Client: The target is a DUF192 domain-containing protein from Candidatus Micrarchaeota.

Target sequence: MSFPAEFEIADTMLKRARGLMFRSKIEKPLLFILPSESRESSTIHSFFVAFPFDAVFLNSKGIVVDIRENIQPFTLRITPVKPAKYIIELRAGEVRRRKIRIGSKLLRKAYI

Starting minibinder: MSEKEKLREKFKKAFMEMNKKHPDASSDERMRIFFSYLKKNPELYDVFIEIFEKEFGGDEELAELFLEEIQ

Backbone model:
Amino acid sequence: MSFPAEFEIADTMLKRARGLMFRSKIEKPLLFILPSESRESSTIHSFFVAFPFDAVFLNSKGIVVDIRENIQPFTLRITPVKPAKYIIELRAGEVRRRKIRIGSKLLRKAYI
Amino acid sequence: MSEKEKLREKFKKAFMEMNKKHPDASSDERMRIFFSYLKKNPELYDVFIEIFEKEFGGDEELAELFLEEIQ
């Protein structure tokens, strides 16, 4: 079963840099599409983010390779344990509520 | 706690207060409001520069785009 049909897409350098910065809440999941599949390019931060959130890291096959729950505001340099091509940022608690686990396939095809 | 750590805490508090004060503003409006505040508070602006260099240093194109947004 695929993840929610509607994402906000961060597929440019500026959109990825902005992420959740200066937002009051997450309206819908934010999908980051990264320029390469590496640990460095998939390092994130919560700089200028005012609320906790969950992050899910996915390889190019849409399979979960790392999960960070309840990331607090102003957490710098969150690097996944394995290379990722996609990152999904969710409201805090959504990983648990949706029962997302390492190895879950959340994206059926390469989601451009 | 060092003076630099105290400034970082003051920076975080100012950001959190600004965000709470403007619940109906857009993210772009909040960003403009916060950077207007930083321009009046040079020690806090220096904290922003330090963090920006750590997170985005070496990417001149991104730096220009981001700085354009804070005008």

Consultant: The structures and binding effects, however plausible, are computed rather than measured.

Client: What does p.Phe15Ser do in the binder's helix 1?

Consultant: Phe15 nestles among the target's Phe22, Phe48, Val49, Ala50 and Phe74. The variant ranks lower, so the starting design stays as the template. With serine, no reliable binding pose emerges, probably because a small polar group cannot fill this hydrophobic patch.

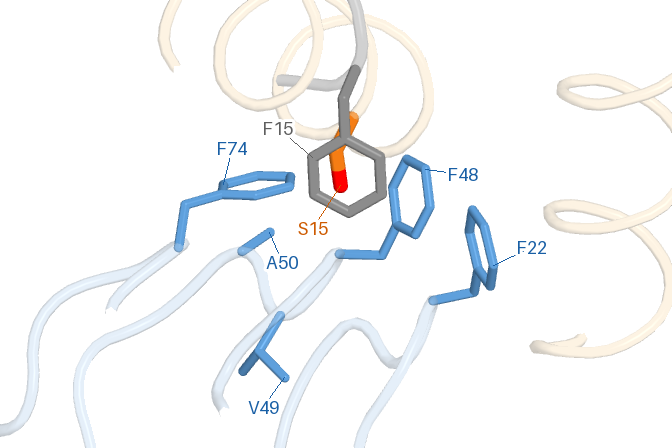
The p.Phe15Ser site, with the old side chain gray, the new one orange, and target Phe22, Phe48, Val49, Ala50 and Phe74 blue. Here and below, any dashes link polar atoms that lie close in one sampled model; only those that persist from model to model count as bonds in the text.

Client: And p.Phe56Val, in helix 3?

Consultant: Phe56 touches target Ala17 and His45. The ranking is about the same, and the template stays. Valine keeps His45 and trades Ala17 for target Phe47, while binder Phe11, Phe34 and Phe35 each lose a contact. A ring seems optional here.

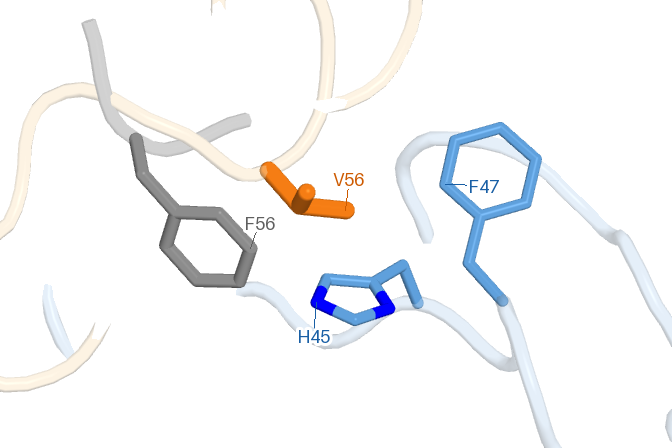
The p.Phe56Val site by target His45 and Phe47, with the old binder overlaid on the new pose.

Client: What about p.Pro23Tyr + p.Phe48Ile?

Consultant: The binder's loop residue Pro23 grazes target Ser24, and its Phe48, in helix 3, meets the target's own Phe48. This variant ranks level with the template and is not kept. Tyr23 rests against Ser24 and makes a backbone hydrogen bond to it, while Ile48 has no lasting target contact. A gain and a loss may cancel, or neither may matter much.

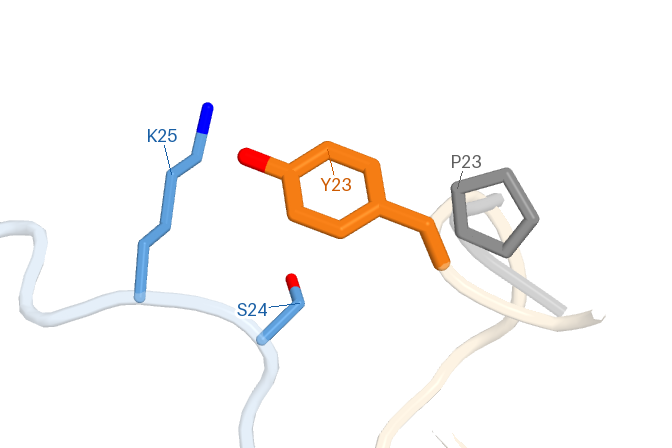
The p.Pro23Tyr site with target Ser24 and Lys25.

Client: How does p.Glu69Thr fare?

Consultant: Glu69, in helix 4, forms a salt bridge with target Arg18. The modelled interaction is essentially unchanged, so the template stands. Threonine only brushes Arg18, suggesting that this bridge contributes little.

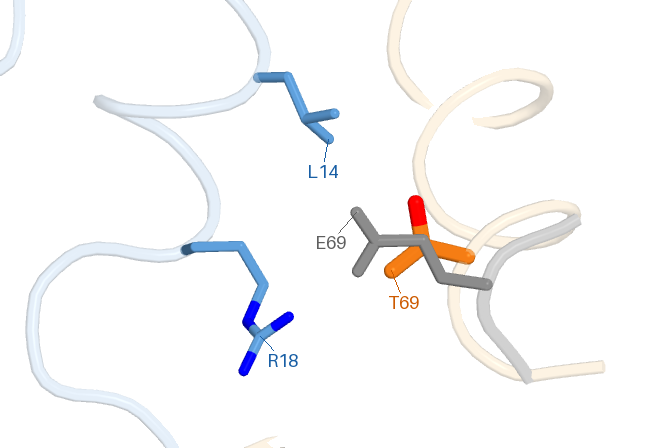
The p.Glu69Thr site near target Leu14 and Arg18.

Client: And p.Glu61Ala, in the same helix?

Consultant: Glu61 lies against target Met13. The variant ranks far higher and becomes the template. Alanine still touches Met13. Binder Phe48 and Phe56 now reach target Phe47, and Ser27 adds a backbone hydrogen bond to target Arg18, although Leu62 leaves Met13 and the Glu69 bridge goes. A small, uncharged side chain probably suits the greasy methionine better and lets the binder settle differently.

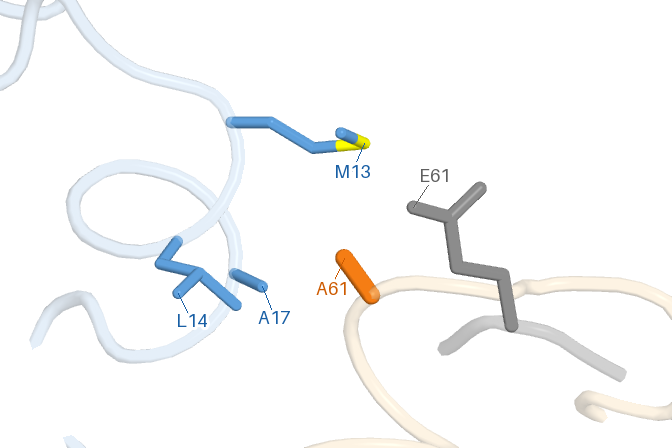
The p.Glu61Ala site by target Met13, Leu14 and Ala17, with the old binder overlaid on the new pose.

Client: What happens with p.Asp28Met + p.Ala61Lys + p.Leu65Phe?

Consultant: Asp28, in helix 2, makes a salt bridge with target Arg18. In helix 4, Ala61 touches target Met13, and Leu65 spans target Leu14, Ala17 and Arg18. The modelled interaction gets much weaker, and the variant is dropped. Met28 and Lys61 find no stable partner, Phe65 keeps only Leu14, and binder Ser27 loses its hydrogen bonds to Arg18. Lost charge pairing and poorer packing could both contribute.

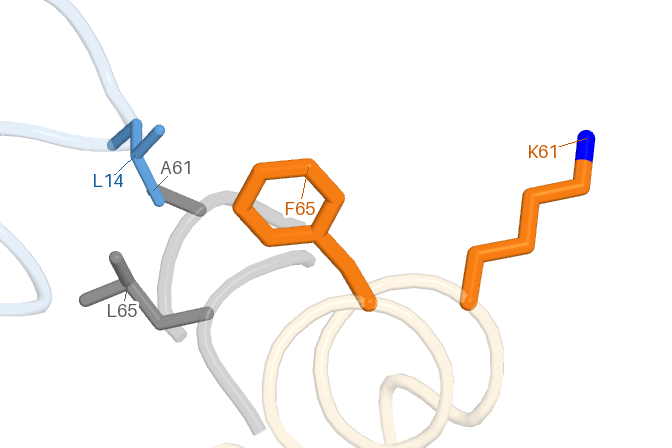
The p.Ala61Lys + p.Leu65Phe sites by target Leu14, with the old binder overlaid on the new pose.

Client: And p.Phe15Ile + p.Asn19His, in helix 1?

Consultant: Phe15 fills its hydrophobic patch, while Asn19 touches target Ala50 and hydrogen-bonds to the backbone of target Arg23. The pair ranks far worse than the template. Ile15 retains only target Phe48 and Phe74. His19 meets target Phe22 and Ala50 but lacks the hydrogen bond. Isoleucine's shorter reach is a plausible cause, though the histidine may share the blame.

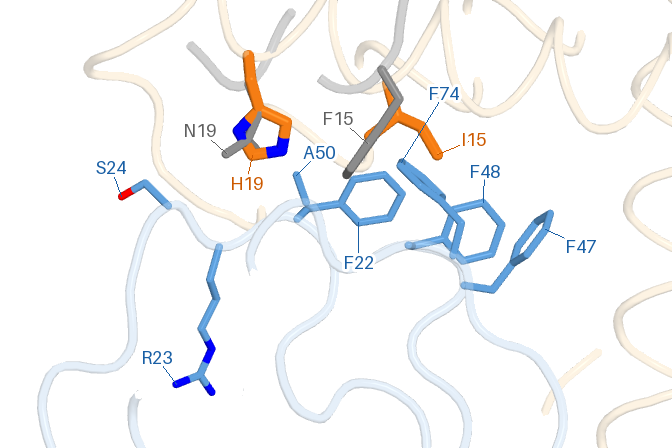
The p.Phe15Ile + p.Asn19His sites among target Phe22, Arg23, Phe48, Ala50 and Phe74.

Client: What of p.Glu55Asp + p.Leu65Ile?

Consultant: Glu55, in helix 3, touches target Leu76, and Leu65 covers target Leu14, Ala17 and Arg18. The ranking hardly moves, so neither substitution is kept. Asp55 holds on to Leu76, and Ile65 exchanges Leu14 for target Met21. Both preserve the original chemistry, which may explain the tolerance.

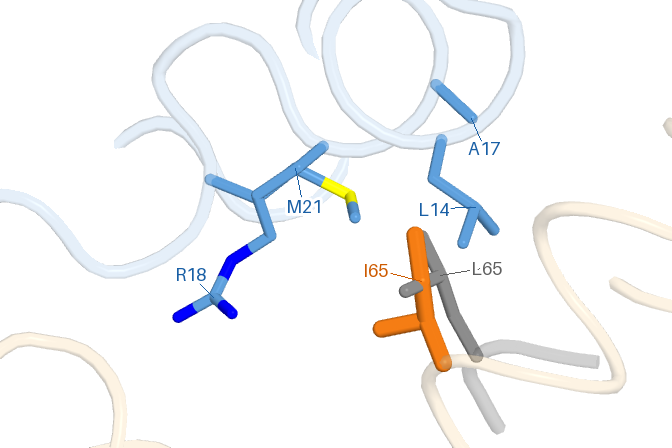
The p.Leu65Ile site with target Leu14, Ala17, Arg18 and Met21.

Client: How about p.Phe11Val + p.Phe35Tyr + p.Leu65Thr?

Consultant: Phe11, in helix 1, contacts target Phe47, Phe48 and Phe74. Phe35, in helix 2, also meets target Phe48, and Leu65 lies along the target helix bearing Leu14. This variant ranks much lower and is discarded. The binder shifts position, Val11 keeps only target Phe48, and neither Tyr35 nor Thr65 stays in contact. Smaller or more polar side chains probably suit these nonpolar surfaces poorly, but their effects cannot be separated.

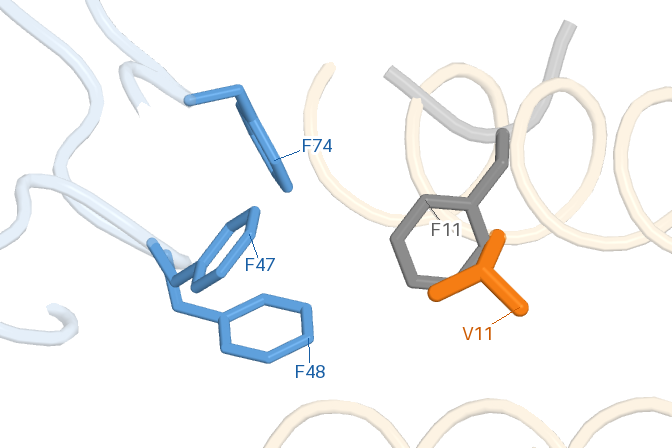
The p.Phe11Val site facing target Phe47, Phe48 and Phe74.

Client: What does p.Glu55Met do?

Consultant: Glu55 rests on target Leu76. With methionine the modelled interaction gets weaker, so glutamate stays. Met55 reaches target Met21, His45, Phe47 and Phe48, but binder Phe11 and Phe35 each lose an aromatic contact, and Ser27 loses its backbone hydrogen bond. Since aspartate appears tolerated, methionine may be intruding on packing that the acidic residues leave alone. More contacts at one position need not make a better interface.

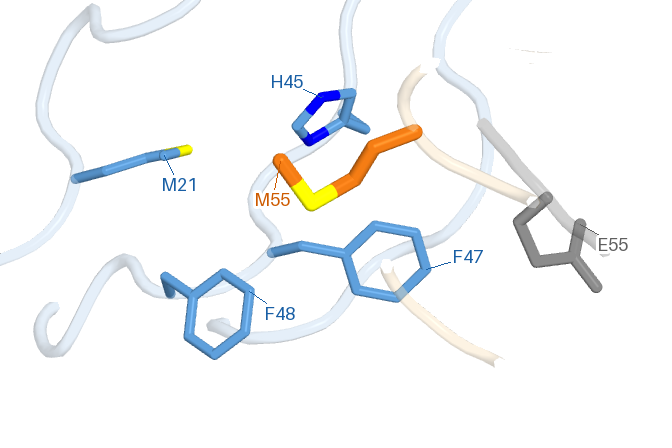
The p.Glu55Met site by target Met21, His45, Phe47 and Phe48, with the old binder overlaid on the new pose.

Client: And p.Phe11Tyr + p.Phe15Leu + p.Glu64Leu?

Consultant: Both phenylalanines sit in the aromatic patch around target Phe48 and Phe74, and Glu64, in helix 4, touches target Leu14. The combination ranks far worse, leaving the template in place. Tyr11 keeps only Phe74, Leu64 just skims Leu14, and binder Arg30 loses its hydrogen bond to the backbone of target Phe22. Leu15 retains all the partners of Phe15, though perhaps with a poorer fit. Any of these substitutions could be responsible.

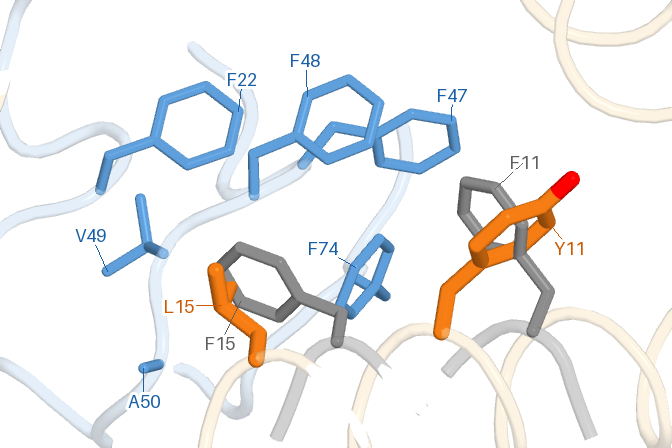
The p.Phe11Tyr + p.Phe15Leu sites among target Phe22, Phe47, Phe48, Val49, Ala50 and Phe74.

Client: What about p.Lys12Ile + p.Leu62Met?

Consultant: Lys12, in helix 1, leans on target Phe74, and Leu62, in helix 4, on target Ala17 and Met21. The variant ranks higher, and both substitutions enter the template. Ile12 keeps Phe74, Met62 keeps only Met21, and binder Phe66 gains target Phe22, while Phe11 and Phe56 each shed a contact. Isoleucine may suit the aromatic ring better than lysine does, or flexible methionine may ease nearby packing.

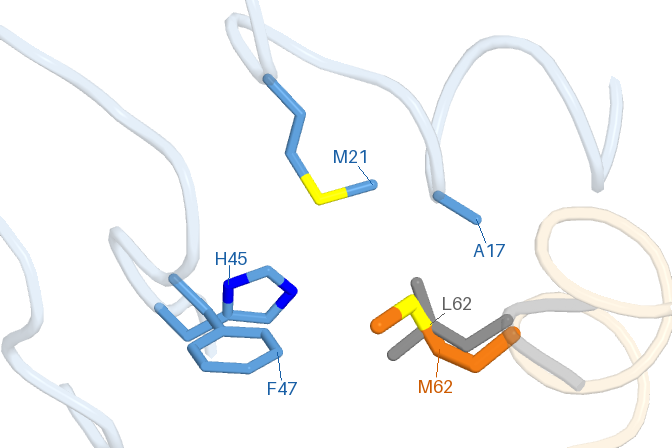
The p.Leu62Met site with target Ala17, Met21, His45 and Phe47.

Client: How does p.Phe48His + p.Leu65Ile compare?

Consultant: Binder Phe48 touches target Phe47 and Phe48, while Leu65 still covers target Leu14, Ala17 and Arg18. The modelled interaction gets far weaker, and the pair is set aside. His48 loses Phe47, Ile65 adds target Met21, and binder Phe66 leaves target Phe22. Isoleucine appears tolerated at both positions in earlier variants, so the likelier problem is a polar histidine among hydrophobic rings.

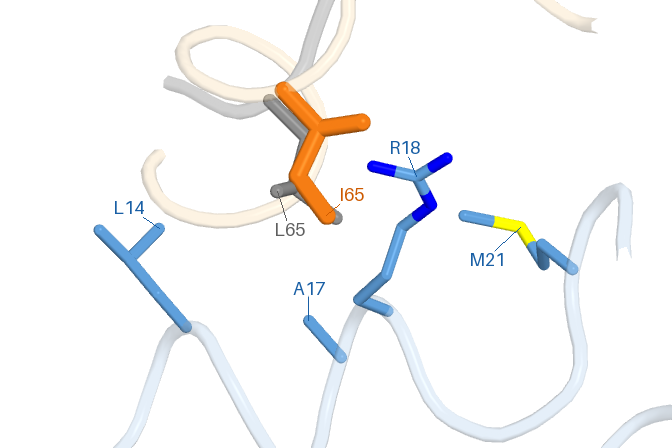
The p.Leu65Ile site beside target Leu14, Ala17, Arg18 and Met21.

Client: And p.Ser27Asp, in helix 2?

Consultant: Ser27 hydrogen-bonds to target Arg18 and touches target Phe22 and Arg23. The variant ties, roughly, with the template and is not adopted. Aspartate keeps the packing but swaps the Arg18 bonds for a salt bridge with Arg23, apparently an even trade.

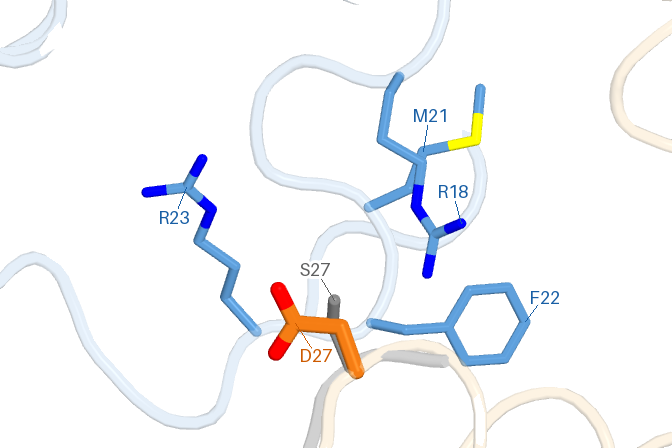
The p.Ser27Asp site with target Arg18, Met21, Phe22 and Arg23.

Client: What about p.Met16Leu + p.Asn19Val + p.Ser27Asp?

Consultant: In helix 1, Met16 touches target Ala50, Pro73 and Phe74, and Asn19 touches Ala50. Ser27 again bonds to target Arg18. This set ranks better and becomes the template. Leu16 keeps Ala50 and Pro73, Val19 meets target Ser24 as well as Ala50, and Asp27 pairs with target Arg23. Because p.Ser27Asp alone makes little difference, the gain probably involves position 16, 19 or both, perhaps through snugger nonpolar packing around Ala50.

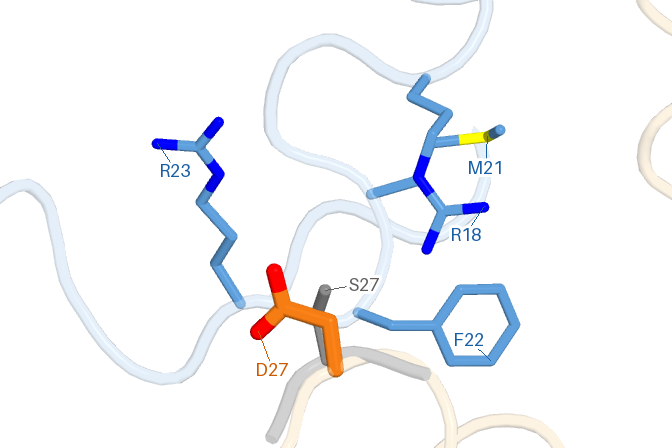
The p.Ser27Asp site in this combination, near target Arg18, Met21, Phe22 and Arg23.

Client: And p.Phe11Tyr + p.Glu64Lys?

Consultant: Phe11 now contacts target Phe48 and Phe74, and Glu64 contacts target Leu14. The variant ranks lower and is not kept. Both new residues retain those partners, so the local contacts do not explain the drop. Elsewhere, binder Ile51 loses target Leu76 and Met62 loses target Phe47, possibly an indirect effect of the added hydroxyl or the reversed charge.

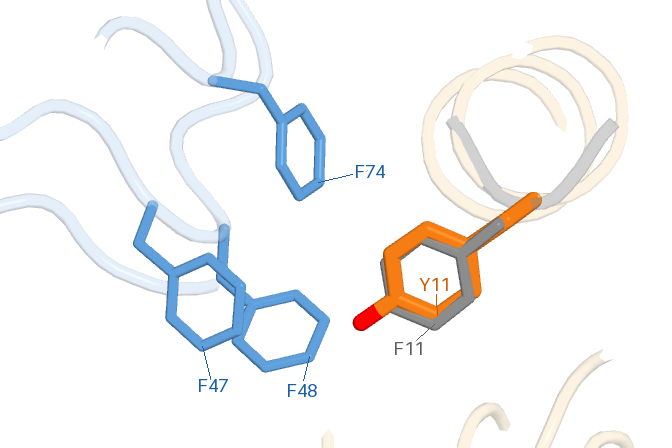
The p.Phe11Tyr site facing target Phe47, Phe48 and Phe74.

Client: Which design is best overall?

Consultant: The one carrying p.Lys12Ile + p.Met16Leu + p.Asn19Val + p.Ser27Asp + p.Glu61Ala + p.Leu62Met. It ranks far higher than the start, and its interface is predicted with confidence.

Final sequence: MSEKEKLREKFIKAFLEMVKKHPDASDDERMRIFFSYLKKNPELYDVFIEIFEKEFGGDEAMAELFLEEIQ

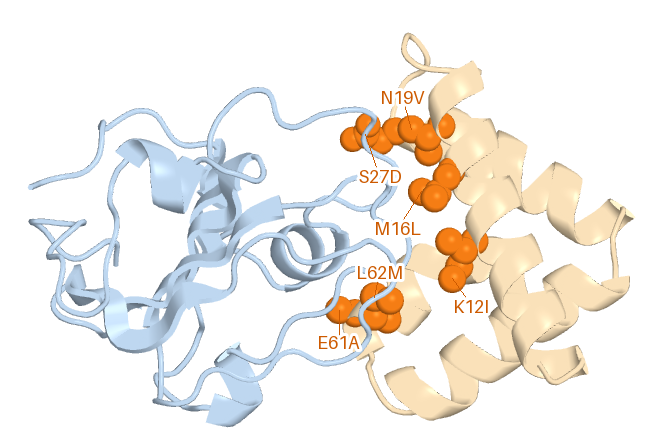
The final complex, with the target pale blue, the binder pale orange and side chains that differ from the start as orange spheres.

Client: So what does this target want from a binder?

Consultant: The predictions favor a broad hydrophobic face over the target's Phe22, Phe47, Phe48 and Phe74. Phenylalanine is preferred at binder positions 15 and 11: every variant replacing either ranks lower, though only position 15 is changed alone. Around them, the favored design has aliphatic residues at 12, 16 and 19, and nonpolar ones at 35, 48, 56 and 66.

Against the target's stretch from Met13 to Met21, the clearest preference is for a small, uncharged alanine at binder position 61, accompanied by methionine at 62 and leucine, or perhaps isoleucine, at 65. Among the polar contacts, binder Asp27 and Asp28 pair with target Arg23 and Arg18, and binder Arg30 hydrogen-bonds to the backbone of target Phe22.

The predictions argue against serine at 15, glutamate at 61 and methionine at 55. Less certainly, because these substitutions come in groups, they also disfavor polar groups at 11, 35, 48 and 65, a bulky ring at 65, lysine at 61, and removing the acids at 28 and 64.